Researcher: The binder covers an exposed strand and nearby loops on a NUDIX hydrolase domain-like protein from Mycena.

The target sequence is: MPQSFTFDDSLRKYAIPRDAFLKTLDSQYDKLVVGIVIPQKDSDRTRILYVQRAATEHHYPNSYEIPGGKVDAEDETVLHAAVRETFEETGLRVVHLAGEFEALSYTTESFSADGKPVVRASLQLNFVARVEAFEPVTLNPLEHQTYTWVAEDEVEDLPSSVEMKGVMRNVFKYLRHTTM

The starting minibinder, 93 residues long, is: MKKYKVEVIYGFDSENGRPAEYEFVSEGDADGDLTELVKDAAEEVAKNLGISVDEILDKLQPMQVGDTNAYVAKLENGVVKILVTELSEEDLQ

Predicted complex (target, then binder):
Amino acid sequence: MPQSFTFDDSLRKYAIPRDAFLKTLDSQYDKLVVGIVIPQKDSDRTRILYVQRAATEHHYPNSYEIPGGKVDAEDETVLHAAVRETFEETGLRVVHLAGEFEALSYTTESFSADGKPVVRASLQLNFVARVEAFEPVTLNPLEHQTYTWVAEDEVEDLPSSVEMKGVMRNVFKYLRHTTM
Amino acid sequence: MKKYKVEVIYGFDSENGRPAEYEFVSEGDADGDLTELVKDAAEEVAKNLGISVDEILDKLQPMQVGDTNAYVAKLENGVVKILVTELSEEDLQ
């Protein structure tokens, strides 16, 4: 079923394919990743969907993170990748991409079929999404084992990387200054 | 006879301490019994790691995830995942 969605005008620069977007940054990044914040407001505070990496992951097993993944060359735009990754990882359907907050960059190593390691510069873009419904959340157990809707004061109690704790501080700061 | 996508992902730590990954994707045919597809994928990983394929095969544990048959092996320096998914007629167009 095709996913239709809208997006805030401030995100129009991301309504282009991956390689076109990477060229706007002088091709300094080899890989583009999206992270997706899904806020749920109740009567007393905002919670964000936080997913726990599978115990079978070699890197950061059991660590909590926001949903996300690689932008593929086949994605129509970077924004479509955010919508696709949200559905693939959580089963939730994005209806609107409402904004962005601070990106992060990092390096990894990749190996090609010839076995030579290549250091890859990666950029993670972070989007805030509104979804059609907050349940059911359906995870892929190869990637994530469980989830929680985390409030700001609960983040430090969960296992997560220093980088992801930084992302969470940035998103809660962003949410305080918006009407999401 | 059916066609399958076979995806291999090996996540490990590089000599420089950075997260590293090796990935290989192929297609294969099977008549419902996936043993040879999984064994062939494990042989490719073992060749790249310079180890016996039995070191991988002895540690593989199956996991069914939707329409994907997954096989995961925890090794000393990494985790091997072998994902086998049946290709539909739409996938083969």

Modeller: All structures and binding outcomes here are computed predictions, not measurements. Each variant is compared with the parent, the best design so far.

Researcher: Take S14D with E21L. Binder Ser14, on strand 1, hydrogen-bonds to target Glu109; Glu21, on strand 2, pairs backbones with target Glu109 and Phe111. What is the expected outcome?

Modeller: Binding is likely impaired, and no reliable pose emerges. Aspartate may repel Glu109, though either replacement could be responsible.

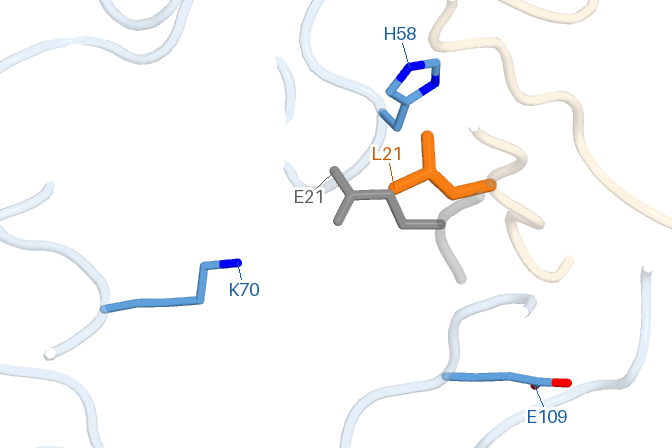
E21L near target His58, Lys70 and Glu109, with the old side chain gray, the new one orange and target residues blue. Here and below, any dashes link polar atoms that lie close in one sampled model; a bond that most other predictions lack is treated as absent in the text.

Researcher: Binder Phe12 rests on target Phe111, and its backbone hydrogen-bonds to His59. Should I prioritize F12L?

Modeller: No, predicted binding falls, with no convincing complex. Leucine keeps the hydrophobicity, so the ring's size or flat shape probably matters in this parent.

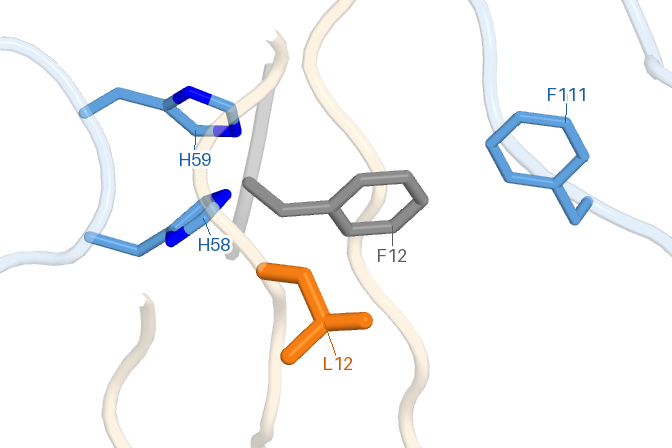
F12L beside target His58, His59 and Phe111.

Researcher: Consider E21N, V65T and K81R. Binder Glu21 pairs with the target strand, Val65 touches target Pro141 and Leu142, and Lys81 bonds to target Glu57 and the Leu142 backbone. Is this a worse binder, or not?

Modeller: It is predicted to bind worse, and its placement is uncertain. Threonine adds polarity to a hydrophobic contact, and arginine may not fit lysine's bridging geometry, but these effects cannot be separated.

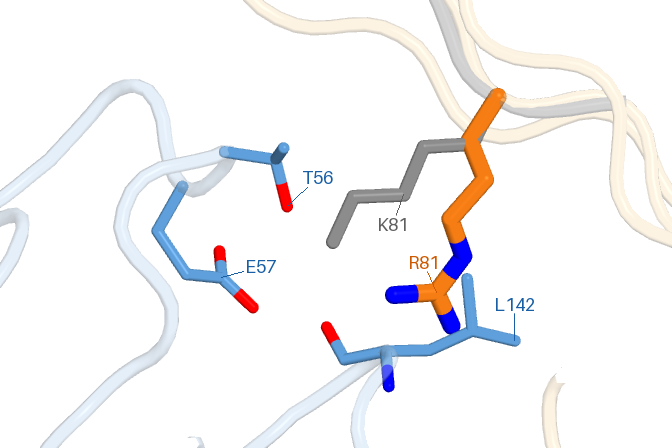
K81R laid onto the parent's pose, with target Thr56, Glu57 and Leu142.

Researcher: Assess E23R, G78A and K81L. Binder Glu23 has no steady partner, Gly78 grazes target His58, and Lys81 links two target loops.

Modeller: The variant is likely to lose affinity and has no dependable pose. Leucine can make neither lysine's salt bridge nor its side-chain hydrogen bond, a plausible cause among three replacements.

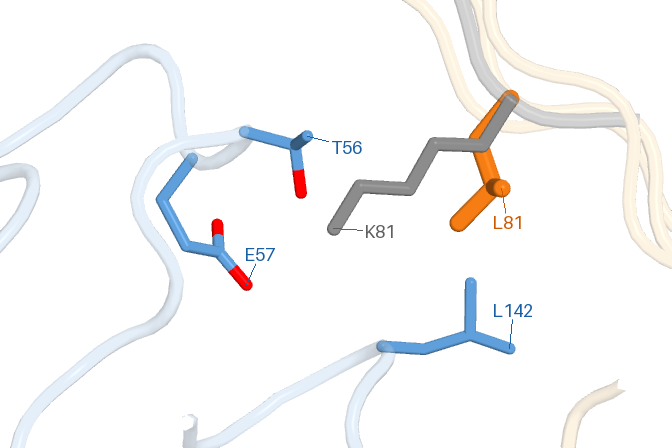
K81L laid onto the parent's pose, near target Thr56, Glu57 and Leu142.

Researcher: Binder Arg18 lies against target Glu109, and Glu21 pairs with that strand. Predict the consequence of R18L with E21I.

Modeller: Probably weaker engagement, with no settled binding mode. Two charged side chains become hydrophobic together, and the contacts do not reveal which matters.

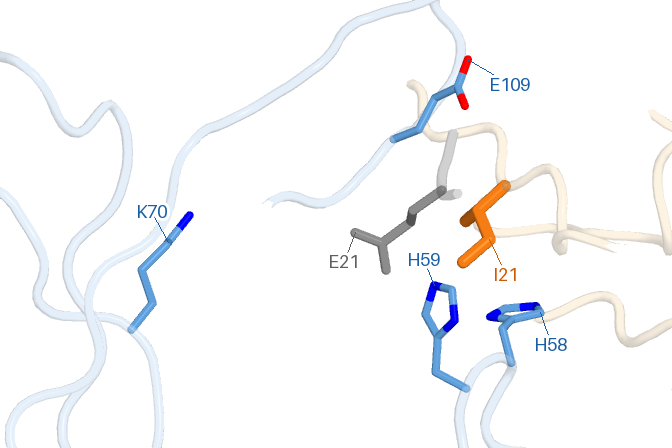
E21I with target His58, His59, Lys70 and Glu109.

Researcher: What about G11N, R18P and S26K? Binder Gly11 brushes target His58 and His59, Arg18 touches Glu109, and Ser26 has no lasting contact.

Modeller: Binding is likely comparable, so the parent stays. Asn11 meets target His59, Pro18 reaches target Thr107, Thr108 and Val119, and Lys26 remains unengaged. Binder Tyr22 gains a hydrogen bond to Glu109 while Ser14 loses one, and Tyr10 takes over from Phe12 against Phe111. Gains and losses seem to cancel.

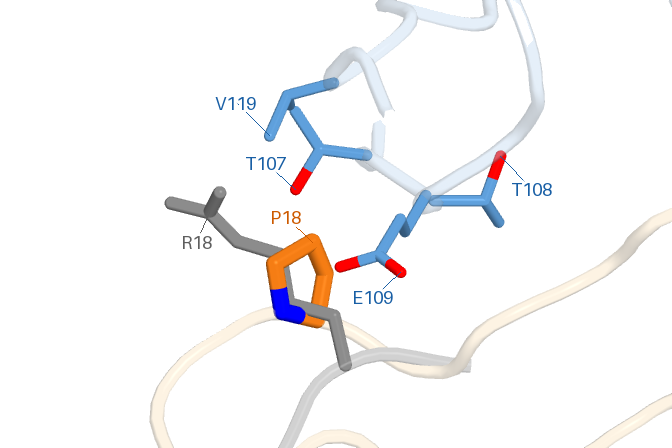
R18P beside target Thr107, Thr108, Glu109 and Val119.

Researcher: On binder strand 2, Arg18 touches target Glu109, while Ala20 and Glu21 meet both Glu109 and Phe111. Is R18F with A20P and E21D worth prioritizing?

Modeller: No, modelled binding drops and no pose is credible. Proline within the pairing strand could distort it, although that replacement is not isolated.

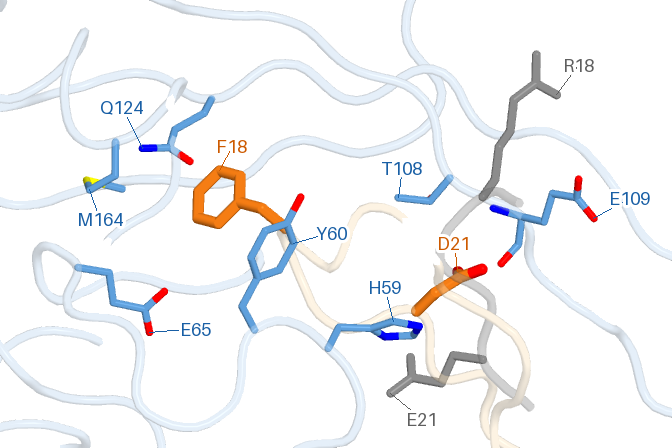
R18F and E21D laid onto the parent's pose, with target residues including His59, Thr108 and Glu109.

Researcher: Binder Asp29, farther along strand 2, makes no steady target contact. Does D29E bind any worse or better?

Modeller: It is predicted to bind about the same and is not kept. Glu29 preserves the charge and also stays off the target. Binder Leu83 loses contact with target Leu142, at no evident cost.

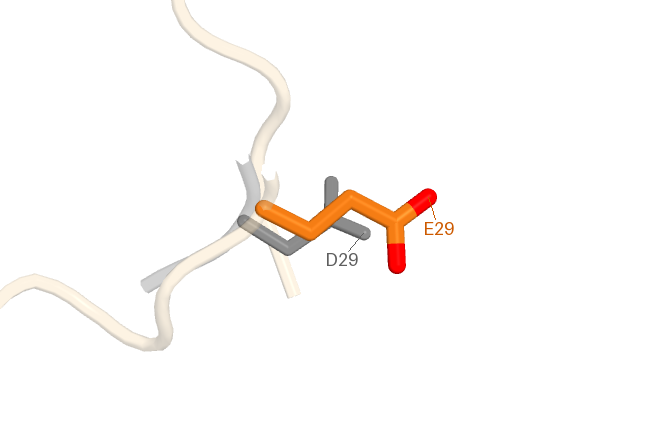
D29E, with no target residue close enough to draw.

Researcher: Binder Phe12 touches target Phe111, and Val79, on strand 5, touches target His58. Would F12V with V79E gain or lose affinity?

Modeller: It would likely lose affinity; the complex is poorly defined. Position 12 shrinks again, as in F12L, and Glu79 may bring an unwelcome charge near target Glu57.

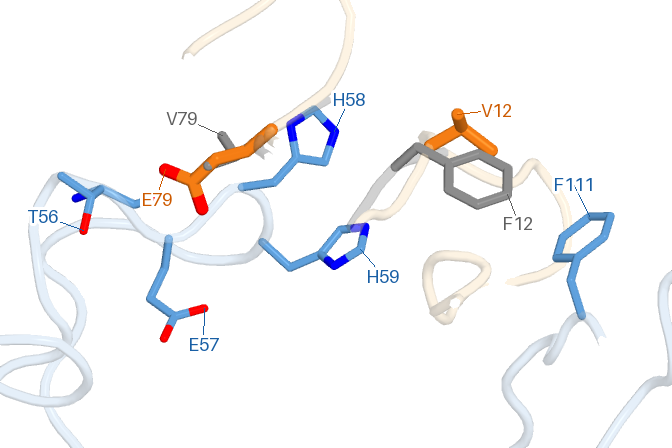
V79E and F12V laid onto the parent's pose, near target Glu57, His58, His59 and Phe111.

Researcher: Binder Leu83, also on strand 5, sits against target Leu142. What does L83F do to engagement?

Modeller: It probably weakens it, leaving no trustworthy pose. Binder Met63, Val65 and Ala70 also surround Leu142, so a rigid ring may crowd the site.

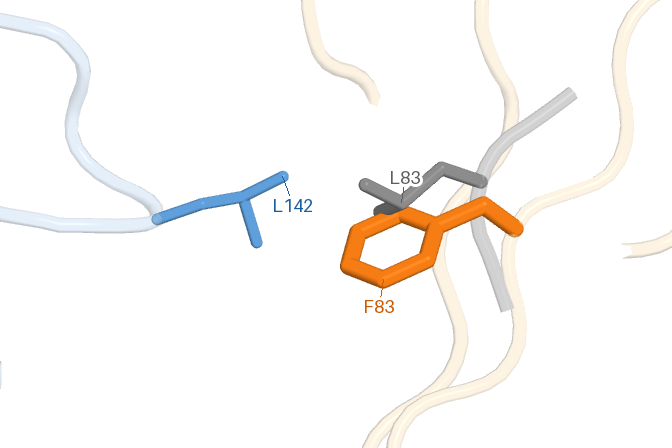
L83F next to target Leu142.

Researcher: Binder Glu23 lacks a stable contact, and Val65, on strand 3, covers target Pro141 and Leu142. What do you expect from E23D with V65I?

Modeller: Likely impaired binding, without a clear pose. Isoleucine may overfill a snug contact, or aspartate may destabilize the binder's strand.

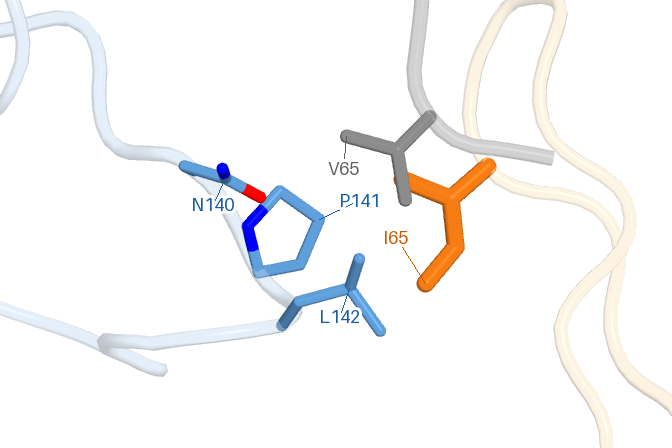
V65I with target Asn140, Pro141 and Leu142.

Researcher: Binder Ser14 bonds to target Glu109, Pro19 touches target His59 and pairs backbones with Glu109, and Ala70 meets target Leu142. Should S14D, P19E and A70V be a priority?

Modeller: No, predicted binding declines and the docking is unresolved. Two new acids near Glu109 could repel it, and valine could crowd Leu142; neither explanation is tested alone.

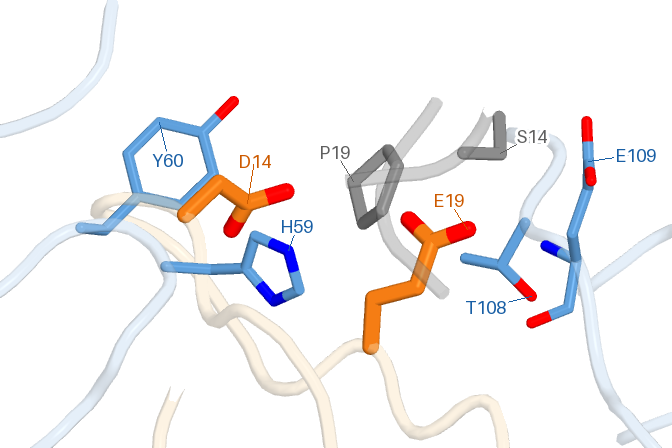
P19E and S14D laid onto the parent's pose, near target His59, Tyr60, Thr108 and Glu109.

Researcher: Binder Ser14 hydrogen-bonds to target Glu109, and Val79 leans on target His58. Is binding worse with S14N and V79Q, or not?

Modeller: It is predicted to be worse, with no firm placement. Neither replacement adds charge, so repulsion cannot explain every loss at these positions. Serine's small hydroxyl or valine's compact hydrophobic shape may be what counts.

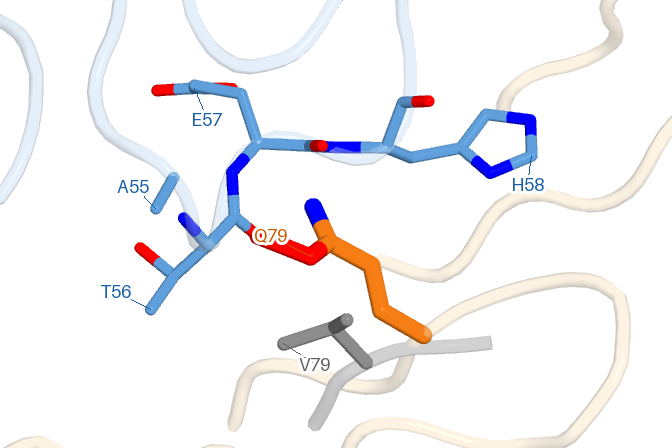
V79Q beside target Ala55, Thr56, Glu57 and His58.

Researcher: Assess P19L with A20M. Binder Pro19 contacts target His59 and Glu109, while Ala20 faces target Glu109 and Phe111.

Modeller: Affinity is likely lost, and no pose stands out. Removing proline may loosen the backbone that pairs with Glu109, but methionine's share is unknown.

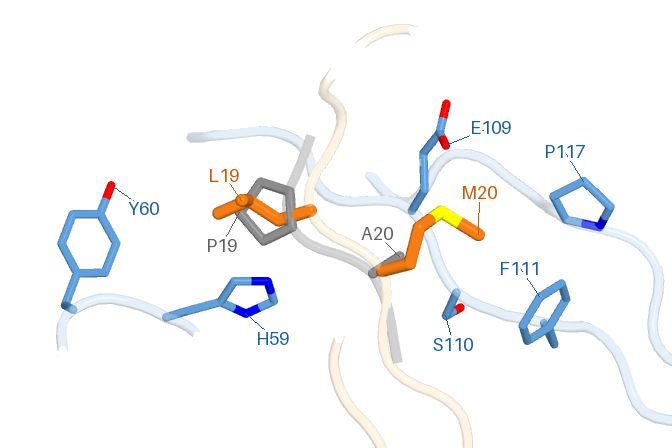
P19L and A20M with target His59, Glu109, Phe111 and Pro117.

Researcher: Binder Gly11 only skims target His58 and His59, and Arg18 rests on Glu109. What follows from G11V with R18L?

Modeller: Probably stronger engagement, and this becomes the parent. Val11 settles against target His58, and Leu18 against target Thr107 and Glu109, although binder Pro19 and Val72 loosen from target His59 and Thr56. Added hydrophobic packing may explain the gain. R18L accompanied a predicted loss with E21I, so its companion matters.

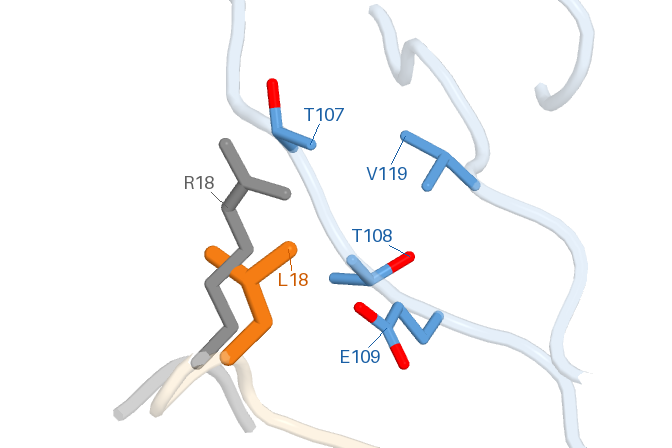
R18L against target Thr107, Thr108, Glu109 and Val119.

Researcher: In this parent, binder Asn16 hydrogen-bonds from a loop to target Glu109, helix residue Val45 has no steady target contact, and Val72 grazes target Thr56 and Leu142. What is expected of N16K, V45L and V72I?

Modeller: Binding is likely improved, and all three carry forward. Ile72 now packs against Thr56 and Leu142, while binder Met63 loses Leu142. Lys16 only brushes target Glu109 and Val119, and Leu45 stays off the interface. Isoleucine's extra carbon plausibly fills a gap, but the credit cannot be assigned.

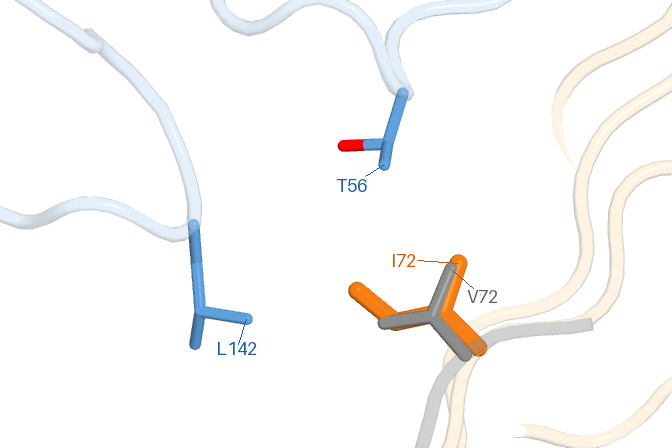
V72I between target Thr56 and Leu142.

Researcher: Binder Glu21 now forms a salt bridge with target Lys31 and pairs backbones with Glu109. Should I prioritize E21D?

Modeller: There is no particular reason to; predicted binding holds, and the parent stays. Asp21 loses the salt bridge but pairs with both Glu109 and Phe111, while binder Val11 slips off His58. Backbone bonding may compensate for the shorter reach.

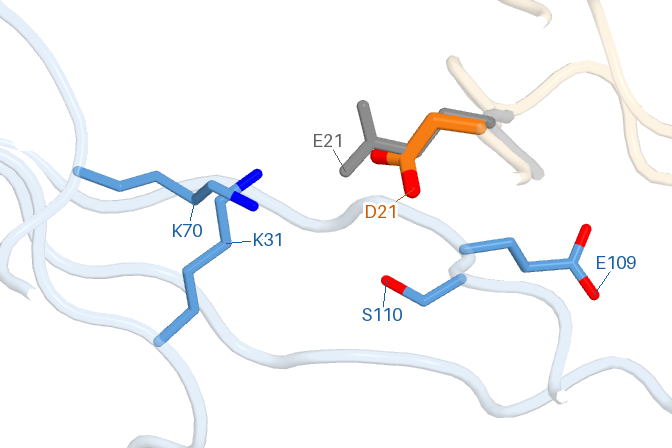
E21D with target Lys31, Lys70, Glu109 and Ser110.

Researcher: Binder Ala20 now touches only target Glu109. Is A20F a worse or a better binder than the parent?

Modeller: It is predicted to bind better and is kept. Phe20 spreads across target Glu109, Ser110, Phe111 and Pro117, and binder Leu18 and Pro19 gain target Thr108. Binder Phe12 leaves Phe111, and Glu21 loses its backbone bond to Glu109. The broad ring probably covers enough surface to outweigh those losses. Methionine here came with P19L, so that variant says little about the space available.

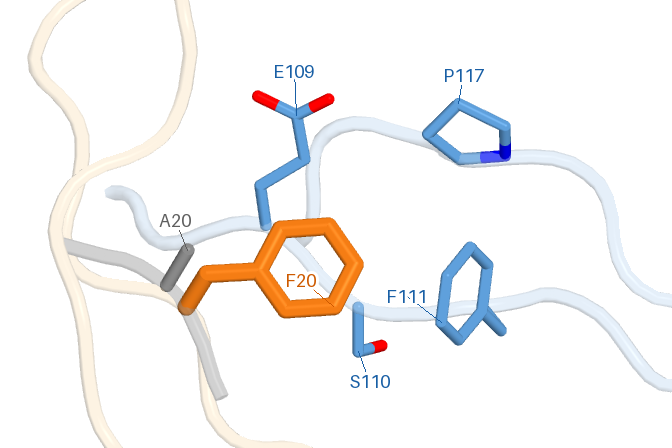
A20F against target Glu109, Ser110, Phe111 and Pro117.

Researcher: Which design is best overall?

Modeller: The one carrying G11V, N16K, R18L, A20F, V45L and V72I. It is predicted to bind far better than the start, with a confidently modelled interface.

Its sequence is: MKKYKVEVIYVFDSEKGLPFEYEFVSEGDADGDLTELVKDAAEELAKNLGISVDEILDKLQPMQVGDTNAYIAKLENGVVKILVTELSEEDLQ

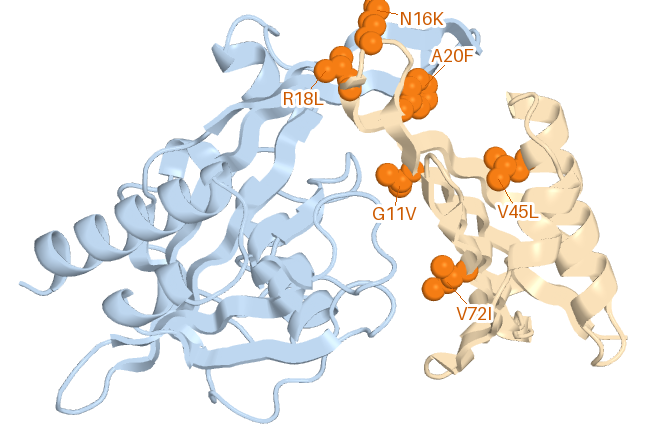
The final complex, with the target pale blue, the binder pale orange and side chains that differ from the start as orange spheres.

Researcher: What does this target want from a binder?

Modeller: Along the target strand, the predictions favor an aromatic ring at binder position 20 over Phe111 and Pro117, flanked by Leu18, Pro19 and Tyr22. Pro19 supplies backbone pairing and Ser14 a hydrogen bond to target Glu109. Position 21 accepts either acid, with glutamate reaching target Lys70 in the final model.

At the loops, they favor compact hydrophobic residues: binder Val11 and Val79 against target His58, and Val65, Ala70, Ile72 and Leu83 around target Leu142. Binder Asp13 hydrogen-bonds to both histidines, and Lys81 ties target Glu57 to the Leu142 backbone.

Single replacements argue against a ring at 83 and, at least in the starting design, against leucine at 12. Combined replacements suggest, less firmly, avoiding acids at 14 and 19, polar residues at 79, and substitutes for Val65 or Lys81.